# Recognizing an arginine-rich helix with an antibody Fv

Arginine is a demanding residue to bind. Its charged tip gives up water reluctantly unless a partner supplies hydrogen bonds or an opposite charge, while its long stem can pack like a nonpolar group. This site, on a DUF2635 domain-containing protein from Stenotrophomonas, sets a run of arginines in a helix beside small and aliphatic residues, so a binder faces charged and greasy surfaces side by side.

The target sequence is: MNTAFLVPRKGLTVLQPRSAKNPTPVPLPAEGATVPLTSYWRRRLAVGDVVHSPPPKAAKTTITDKTGE

The starting antibody Fv is: VH: QVQLLESGGKLVKPGGSLRLSCAASGFTFSSHAMIWIRQAPGKGLEWISYITHDGTVKIYADSLMGRFTISRDNAKNSLYLQMNSLRTEDTAVYYCARDSLIQESDGDVFRIIDHWGQGTLVTVSS VL: DIVMTQSPLSLPVTPGEPASISCRSSQSVVESNGYNLLEWYLQKPGQSPQLLIYLASNRFSGVPDRFSGSGSGTDFTLKISRVEAEDAGVYYCMQDYGTSDTFGGGTKVEIK

In silico complex, binder last:
């Protein structure tokens, strides 16, 4: 249930983790994919290796509070 | 000095709503994911929600069944938990917690929960 | 969700003696790179929890070296080599491998 569509940061190759179902690591597609929000992916989000697409808060903070930009 | 201060906990009736706040100071709030964790009286810890540093990704424990919404306002250094359709089993102390990264020698980073607030008590009783 | 089972539920200890706490997960919490995504937290009486151990065996900053973590996969242990009075409280293991973090039920360490 906890999933998100994530896109690699431009110019970065981000591997998907190995699992019993996917024993050979493959890159996250450059156009993105829906992934489970495991610790692995939360860590990739936290360092900026991947982003949520589209990034609603960063791209759409327009309404009431623009001072944090 | 990192500080997290929860507020808004009070007595509410079943079916009611309540919004909790967490005021953060002493660190760059917008650089950290944040977590809500609760503890029912005499019981253990239960992770309930997570929000990324920029607020774009939110995760909830399945047990909440869509009744809670996490949010943040990075300009105000504040984290929120909107709780709706409250039930007696939601009675707990609610902790605000900071998610941080520690880097290992291979360059990868790992999550820790390195600071917790003092908690705010929510009581759901008729 | 990954279920974390701790034992014992309660552990009375004489000061200066060792303590050992077990944590078992319902599935492996090891990433393919070999890291065990298992943490230990202490909640002292009347206080918020605090981090002790991360990645199964790494002591967090400021944690005394009498605390040590070990284990891999599904079976993990926290040891206190010589228990002190300030070690009283409830110890929780936590996994952060899956899509939600889950805590063990806790082990209450009491100093006699």
């Amino acid at each position: 249930m906890n999933t998100a569509f994530l896109v690699p940061r431009k110019g970065l190759t981000v591997l998907q983790p190995r699992s019993a179902k996917n024993p050979t690591p493959v890159p996250l597609p450059a156009e993105g994919a829906t992934v489970p929000l495991t610790s692995y992916w939360r860590r990739r989000l936290a360092v900026g290796d991947v982003v949520h697409s589209p990034p609603p808060k960063a791209a759409k903070t327009t309404i009431t509070d623009k001072t944090g930009e | 000095q990192v500080q997290l201060l929860e507020s808004g906990g009070k007595l509410v009736k079943p079916g009611g709503s309540l919004r909790l706040s967490c005021a953060a100071s002493g660190f760059t709030f917008s650089s950290h994911a944040m977590i809500w964790i609760r503890q029912a009286p005499g019981k253990g810890l239960e992770w309930i929600s997570y929000i990324t540093h920029d607020g774009t990704v939110k995760i909830y424990a399945d047990s909440l069944m869509g009744r809670f919404t996490i949010s943040r306002d990075n300009a105000k250094n504040s984290l929120y938990l909107q709780m709706n359709s409250l039930r007696t089993e939601d009675t707990a102390v609610y902790y605000c917690a900071r998610d941080s990264l520690i880097q290992e020698s291979d360059g990868d980073v790992f999550r820790i929960i390195d600071h917790w607030g003092q908690g705010t008590l929510v009581t759901v009783s008729s | 969700d990954i279920v974390m089972t701790q034992s014992p539920l309660s552990l009375p200890v004489t000061p200066g003696e060792p303590a050992s706490i077990s944590c078992r997960s319902s599935q492996s919490v090891v990433e393919s790179n070999g890291y065990n995504l298992l943490e230990w937290y202490l909640q002292k009486p009347g206080q918020s929890p605090q981090l002790l151990i991360y990645l199964a065996s790494n002591r967090f900053s400021g944690v005394p070296d009498r605390f040590s973590g070990s284990g891999s996969g599904t079976d993990f242990t926290l040891k206190i080599s010589r228990v002190e009075a300030e070690d009283a409280g409830v110890y929780y293991c936590m996994q952060d491998y899956g899509t939600s973090d889950t805590f063990g039920g806790g082990t209450k360490v009491e100093i006699k």

Every structure and binding outcome here comes from prediction, and none from measurement. Residues are numbered sequentially along each chain. The prefixes H: and L: mark the antibody's heavy and light chains, and unprefixed residues belong to the target. Each step alters the working design, meaning the best one so far, and is judged against it.

## 1. H:Aspartate 54 to leucine

H:Asp54, in CDR-H2, has no stable contact with the target. When leucine is introduced here, predicted binding is weakened, and the starting design stays in place.

The leucine also finds no partner, although H:Thr56 gains a backbone hydrogen bond to His52. The contacts do not explain the decline; exposing a nonpolar group to water may contribute.

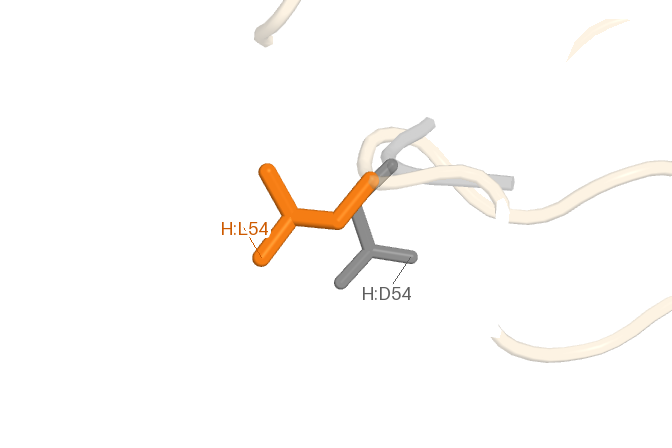
H:Aspartate 54 to leucine, with the old side chain gray and the new one orange; target residues, blue in these close-ups, are too distant to appear. In every panel, a dashed line is a polar contact in that particular model; some don't hold up in repeat predictions, and the text doesn't count them.

## 2. L:Glycine 98 to leucine

L:Gly98, in CDR-L3, makes a backbone hydrogen bond to Arg42. In the leucine variant, modelled recognition of the target is poorer, and glycine is retained.

The hydrogen bond survives, but neighboring L:Thr99 picks up contacts with Asn2 and Arg42, while H:Thr52 loses its packing against Leu45. The added bulk may shift the fit without supplying useful packing of its own.

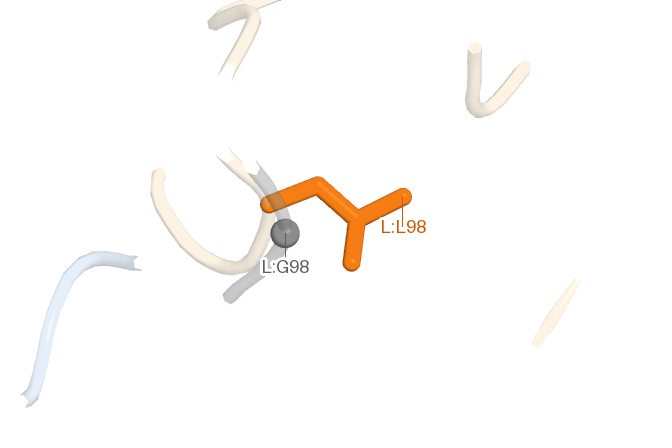
L:Glycine 98 to leucine, with no target residue near enough to draw.

## 3. H:Glycine 55 to glutamate, H:arginine 111 to glutamate and L:leucine 37 to tyrosine

H:Gly55 has no lasting target contact, and L:Leu37, in CDR-L1, only grazes Ser39 and Arg43. H:Arg111, in CDR-H3, lies against Arg42 and Arg43 despite sharing their charge. Carrying these substitutions, the binder is predicted to interact far more weakly than the working design, and the set is dropped.

No reliable bound arrangement emerges. Reversing a like charge looks attractive, but arginines can stack together, and glutamate might forfeit that packing. Either of the other substitutions could also be responsible.

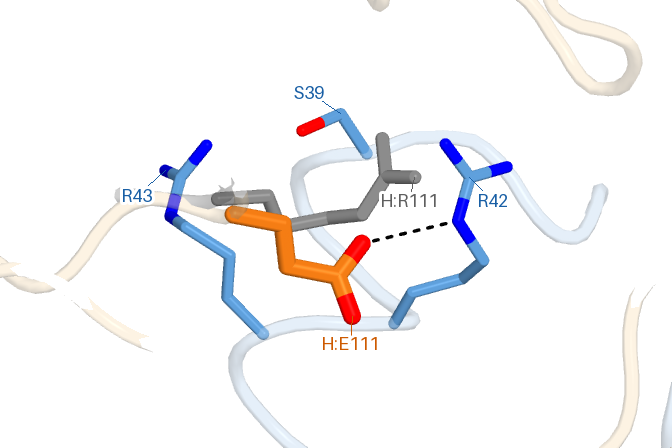
H:Arginine 111 to glutamate, shown with Ser39, Arg42 and Arg43.

## 4. H:Histidine 53 to lysine, H:phenylalanine 110 to tyrosine and L:aspartate 96 to asparagine

H:His53, in CDR-H2, brushes Leu45 and Ala46. H:Phe110, in CDR-H3, packs against Arg43, and L:Asp96, in CDR-L3, has a backbone hydrogen bond to Ser39. Introducing these substitutions raises predicted binding, and the variant becomes the working design.

H:Tyr110 and L:Asn96 preserve the earlier contacts, while H:Lys53 forms a hydrogen bond to the backbone of Ala46. Carbonyls near the end of a helix are natural partners for lysine, so this bond is a plausible source of the gain, but no variant isolates it.

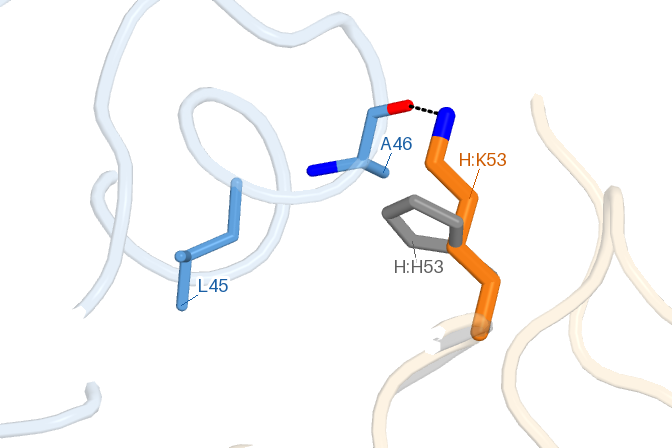
H:Histidine 53 to lysine, shown with Leu45 and Ala46.

## 5. H:Tyrosine 50 to arginine

H:Tyr50, in CDR-H2, rests against Arg42. When arginine is introduced into the working design here, computed binding is greatly weakened, so tyrosine stays.

H:Arg50 still packs on Arg42 but brings a positive charge close to it, and H:Arg111 loses its packing on Arg42 and Arg43. New backbone hydrogen bonds, from H:Thr56 to His52 and L:Asn96 to Arg42, do not compensate. An aromatic ring, which can attract a cation, probably suits this position better than another cation.

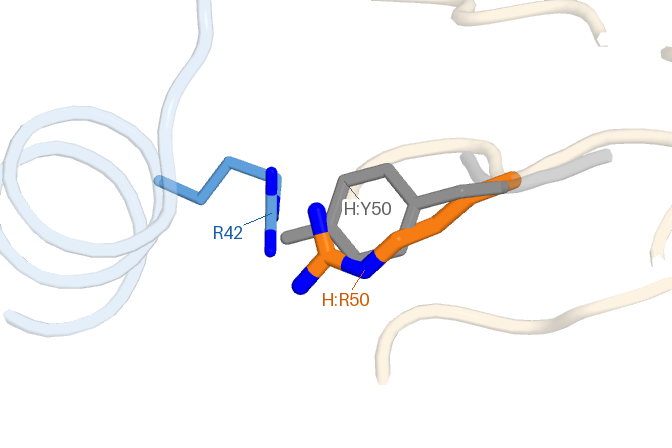
H:Tyrosine 50 to arginine, shown with Arg42.

## 6. H:Threonine 52 to tryptophan, H:lysine 58 to arginine and H:isoleucine 59 to glutamate

Along CDR-H2, H:Thr52 just reaches Leu45, H:Lys58 has no steady partner, and H:Ile59 packs against Asn2, Leu37 and Arg42. In the triple variant, predicted recognition is poorer, and the working design stands.

The local contacts look favorable: H:Trp52 covers Leu45 and Ala46, H:Arg58 grazes Asn2, and H:Glu59 forms a salt bridge with Arg42 while still touching Asn2 and Leu37. L:Thr99 also reaches Met1. However, H:Arg111 loses Arg43, and L:Gly98 loses its bond to Arg42. These losses, or the cost of burying a carboxylate beside Leu37, may outweigh the gains.

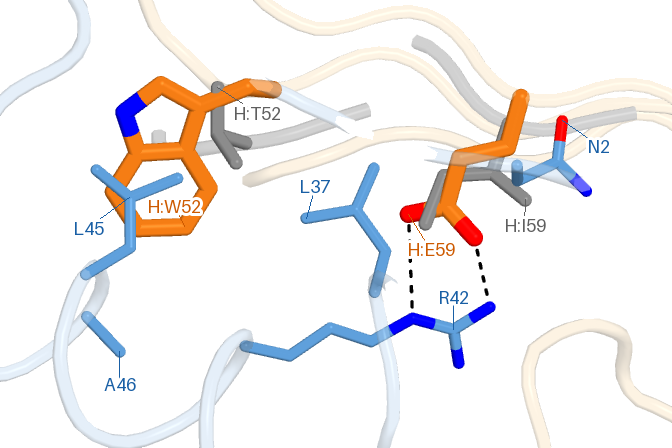
H:Isoleucine 59 to glutamate and H:threonine 52 to tryptophan, shown with Asn2, Leu37, Arg42, Leu45 and Ala46.

## 7. L:Aspartate 101 to tyrosine

L:Asp101, in CDR-L3, forms a salt bridge with Arg42. Carrying tyrosine instead, the binder has a far weaker modelled interaction with the target, and aspartate is kept.

The complex can no longer be placed with confidence. Arg42 is closely surrounded by antibody residues and probably needs this countercharge, though the bulk of the ring may also interfere.

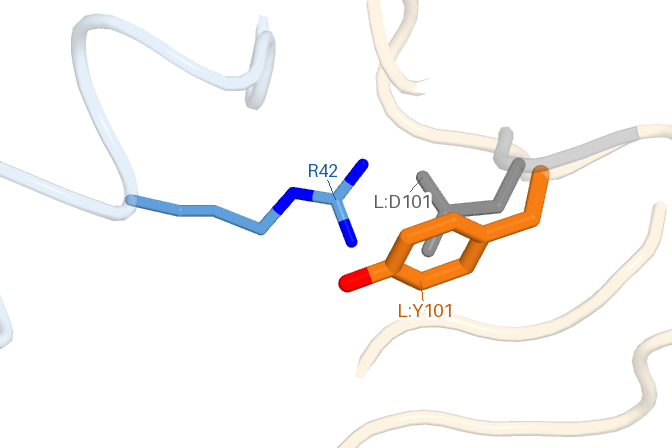
L:Aspartate 101 to tyrosine beside Arg42, with the variant overlaid on the earlier design's pose.

## 8. H:Leucine 101 to proline, H:tyrosine 110 to valine and L:serine 32 to alanine

In CDR-H3, H:Leu101 packs on Ala46 and H:Tyr110 on Arg43, while L:Ser32, in CDR-L1, lightly touches Arg18. Introducing these substitutions sharply lowers predicted binding, and none is adopted.

L:Ala32 packs on Arg18, but H:Pro101 has no stable target contact and H:Val110 scarcely reaches Arg43. Reduced coverage of the helix is a likely cause, and proline may also reshape the loop; their shares cannot be separated.

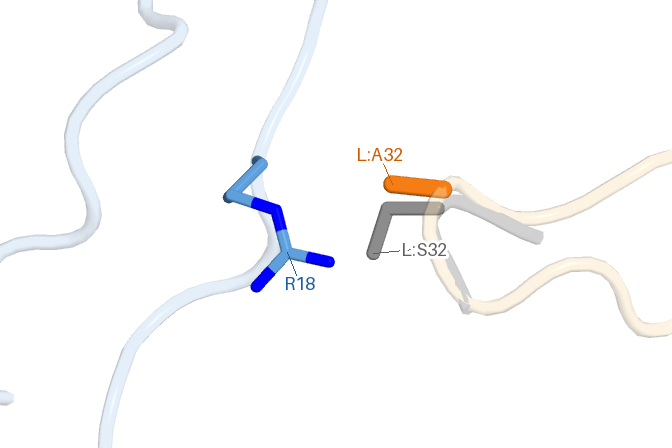
L:Serine 32 to alanine, shown with Arg18.

## 9. H:Isoleucine 59 to leucine

H:Ile59 sits among Asn2, Leu37 and Arg42. When leucine is introduced, predicted binding is improved, and this variant becomes the working design.

Leucine touches the same residues, so the contacts alone do not explain the gain. Moving the branch one carbon farther from the backbone may let the same nonpolar volume fit more comfortably.

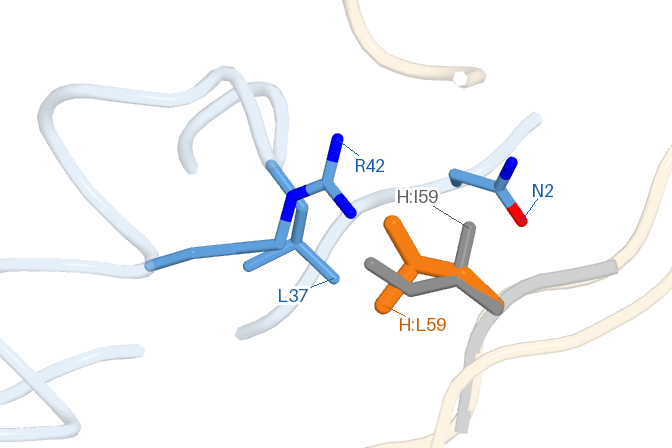
H:Isoleucine 59 to leucine, shown with Asn2, Leu37 and Arg42.

## 10. H:Valine 109 to histidine, L:threonine 99 to isoleucine and L:aspartate 101 to tyrosine

H:Val109, in CDR-H3, has a backbone hydrogen bond to Arg43. L:Thr99 has one to Asn2 and packs along Pro36, Leu37 and Thr38, while L:Asp101 pairs with Arg42. In this variant, computed recognition is far poorer, and the set is discarded.

No dependable pose is found. L:Tyr101 did the same alone in step 7, so the result says little about its companions.

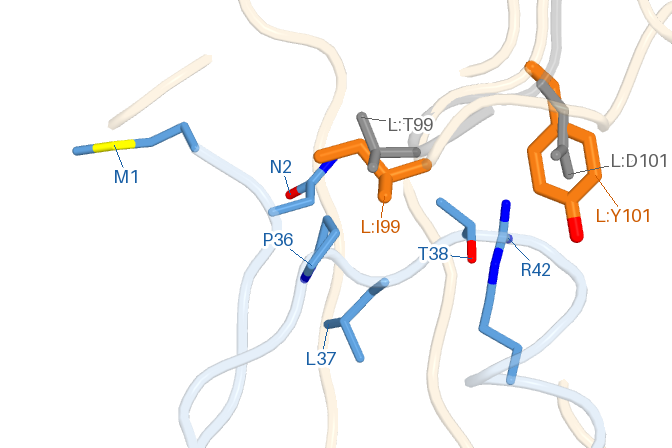
L:Threonine 99 to isoleucine and L:aspartate 101 to tyrosine, overlaid on the earlier design's pose, with Met1, Asn2, Pro36, Leu37, Thr38 and Arg42.

## 11. H:Leucine 101 to isoleucine

H:Leu101 packs against Ala46. Carrying isoleucine here, the binder forms a predicted interaction that roughly matches that of the working design, which keeps its leucine.

H:Ile101 touches Ala46 and Val47 only lightly, and L:Ser32 loses its packing on Arg18. This nonpolar patch appears to tolerate either aliphatic shape.

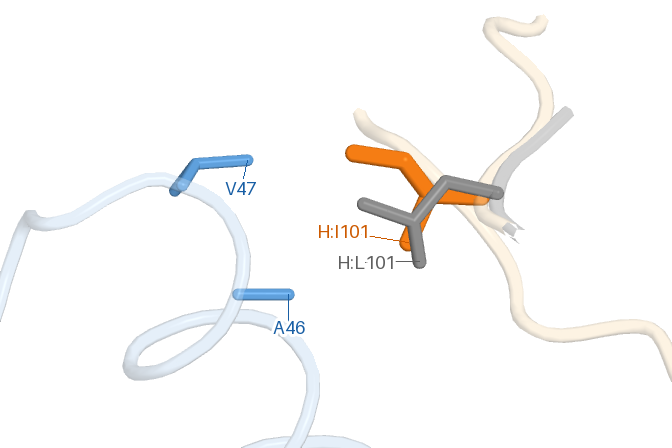
H:Leucine 101 to isoleucine, shown with Ala46 and Val47.

## 12. L:Threonine 99 to isoleucine

L:Thr99 links Asn2 to the stretch from Pro36 to Thr38. Introducing isoleucine alone greatly lowers modelled binding, and threonine remains.

L:Ile99 packs on Asn2 and Thr38 and makes a backbone hydrogen bond to Arg42, but gives up the bond to Asn2 and the packing on Pro36 and Leu37. L:Gly98 loses its bond to Arg42, H:Thr56 loses His52, and H:Val57 loses Leu45. A larger, wholly nonpolar branched residue seems to disturb the seating of both chains.

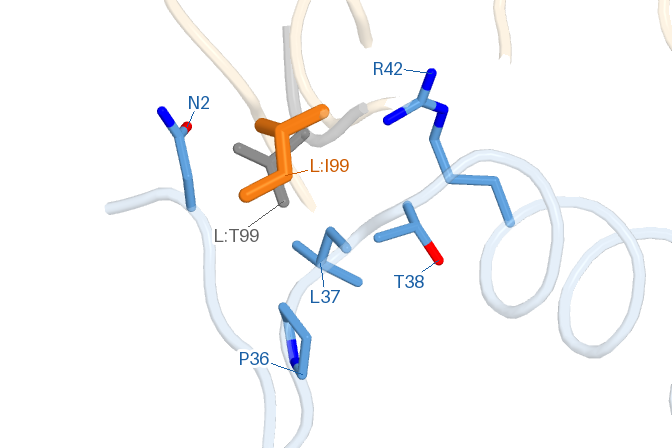
L:Threonine 99 to isoleucine, shown with Asn2, Pro36, Leu37, Thr38 and Arg42.

## 13. L:Serine 100 to proline

L:Ser100, in CDR-L3, makes only glancing contact with Arg42. When proline is introduced, predicted binding is greatly weakened, and serine is retained.

Proline has no steady partner. Next door, L:Thr99 gains packing on Asn2 and a hydrogen bond to the Leu37 backbone, but loses its bond to Asn2 and its packing on Pro36 and Leu37. The rigid ring probably distorts the loop, suggesting that a residue with little contact can matter by positioning its neighbors.

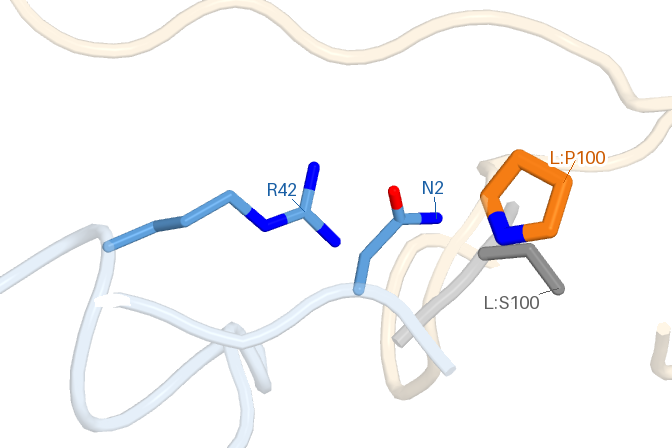
L:Serine 100 to proline, shown with Asn2 and Arg42.

## 14. H:Aspartate 108 to serine

H:Asp108, in CDR-H3, forms salt bridges with Arg43 and Arg44. In the serine variant, predicted recognition is poorer, so aspartate stays.

Serine makes no lasting contact. Being short and neutral, it presumably cannot replace the attraction between a carboxylate and these arginines.

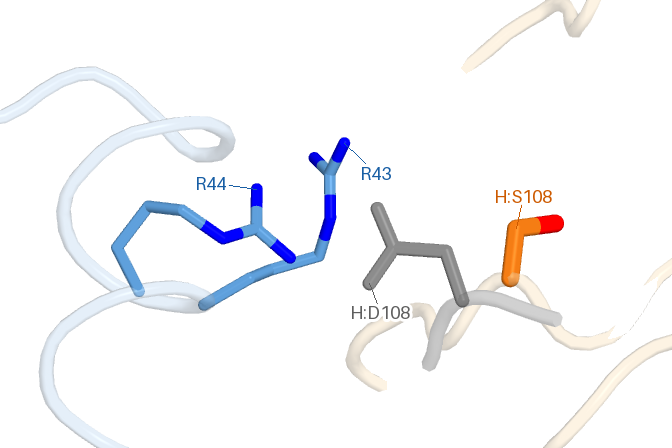
H:Aspartate 108 to serine, shown with Arg43 and Arg44.

## 15. H:Aspartate 108 to glutamate

The starting point is again H:Asp108, paired with Arg43 and Arg44. Carrying glutamate, the binder has a computed interaction about equal to that of the working design, which is left unchanged.

H:Glu108 preserves the salt bridges and adds packing on Arg43, while L:Ser32 slips from Arg18. Together with step 14, this suggests that charge matters more than exact length, perhaps because the arginines are flexible enough to adjust.

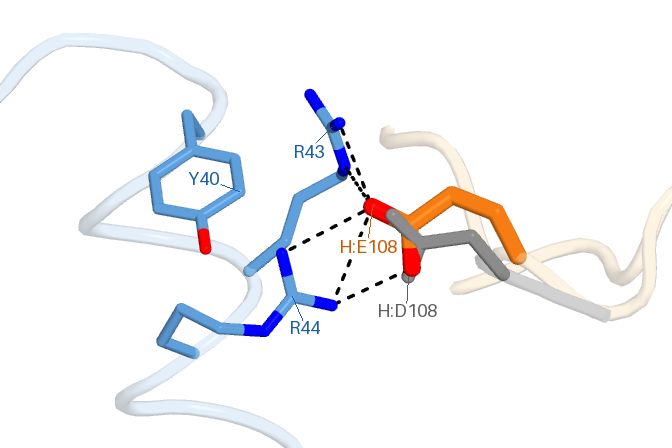
H:Aspartate 108 to glutamate, shown with Tyr40, Arg43 and Arg44.

## 16. H:Aspartate 108 to asparagine, L:asparagine 96 to serine and L:glycine 98 to serine

H:Asp108 bridges Arg43 and Arg44, L:Asn96 now only brushes Ser39 and Arg42, and L:Gly98 bonds to Arg42 through the backbone. Introducing these substitutions lowers predicted binding severely, and the working design stands.

The variant has no trustworthy pose. Neutralizing H:Asp108 and replacing L:Gly98 were each unfavorable with other residues, so their costs may combine here, but the individual effects are unresolved.

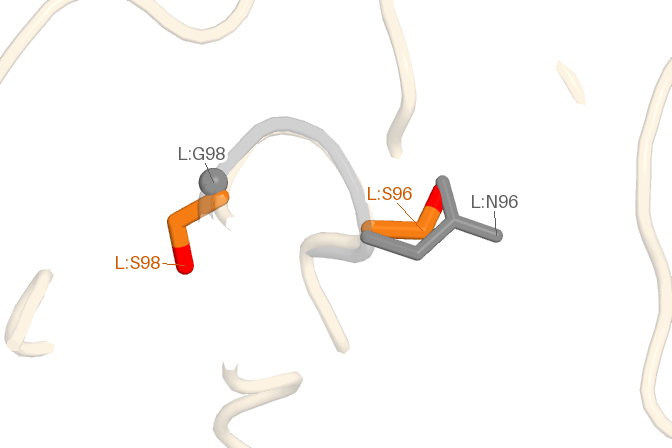
L:Glycine 98 to serine and L:asparagine 96 to serine, overlaid on the earlier design's pose, with no target residue near enough to draw.

## 17. L:Threonine 99 to glutamine

L:Thr99 has its backbone hydrogen bond to Asn2 and lies along Pro36, Leu37 and Thr38. When glutamine is introduced, predicted binding is essentially unchanged, and threonine is kept.

L:Gln99 retains that bond and the Pro36 contact, and its side chain bonds to the Asn2 backbone, perhaps offsetting the lost packing on Leu37 and Thr38. Compared with isoleucine, this suggests that polarity and continued bonding to Asn2 matter more than small size.

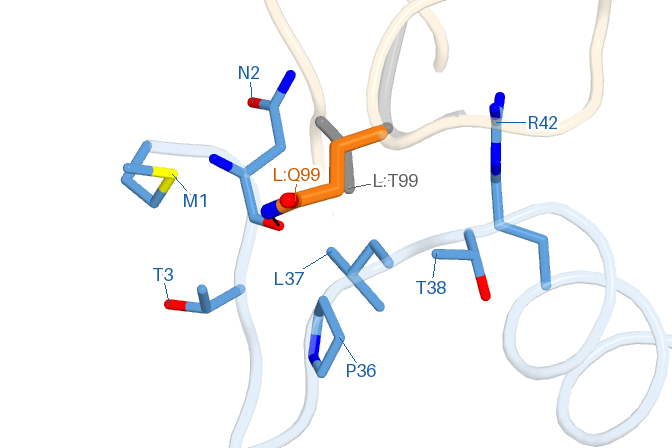
L:Threonine 99 to glutamine, shown with Met1, Asn2, Thr3, Pro36, Leu37, Thr38 and Arg42.

## What this target asks of a binder

The best design overall comes from step 9, combining H:Leu59 with H:Lys53, H:Tyr110 and L:Asn96 from step 4. Its interface is modelled with confidence, and its predicted binding is far better than that of the starting Fv.

Its sequence is: VH: QVQLLESGGKLVKPGGSLRLSCAASGFTFSSHAMIWIRQAPGKGLEWISYITKDGTVKLYADSLMGRFTISRDNAKNSLYLQMNSLRTEDTAVYYCARDSLIQESDGDVYRIIDHWGQGTLVTVSS VL: DIVMTQSPLSLPVTPGEPASISCRSSQSVVESNGYNLLEWYLQKPGQSPQLLIYLASNRFSGVPDRFSGSGSGTDFTLKISRVEAEDAGVYYCMQNYGTSDTFGGGTKVEIK

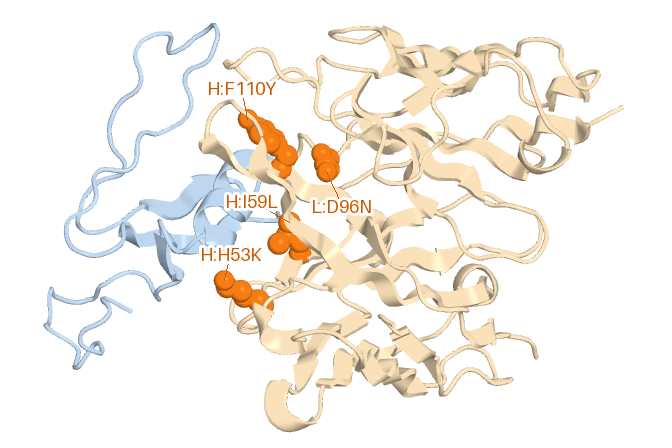
The final complex, with the target pale blue, the binder pale orange and the side chains that differ from the start as orange spheres.

The predictions favor carboxylates facing the helix arginines: L:Asp101 for Arg42, and aspartate or glutamate at H:108 for Arg43 and Arg44. L:Glu31 also pairs with Arg43, though it is never varied. Packing surrounds these charges, with aromatic H:Tyr50 against Arg42, H:Tyr110 against Arg43, and H:Arg111 against both.

On the neighboring surface, the models favor leucine at H:59, beside Leu37, and accept leucine or isoleucine at H:101, beside Ala46. H:Lys53 reaches the Ala46 backbone, although its benefit is seen only in combination. In CDR-L3, they favor glycine at L:98 and a polar residue, threonine or glutamine, at L:99 that keeps the bond to Asn2.

The predictions argue against removing the carboxylates at L:101 and H:108, placing a cation at H:50, or putting leucine at H:54 or L:98, isoleucine at L:99 or proline at L:100. An added contact, even a salt bridge, is no assurance of better predicted binding when existing contacts are lost along with it.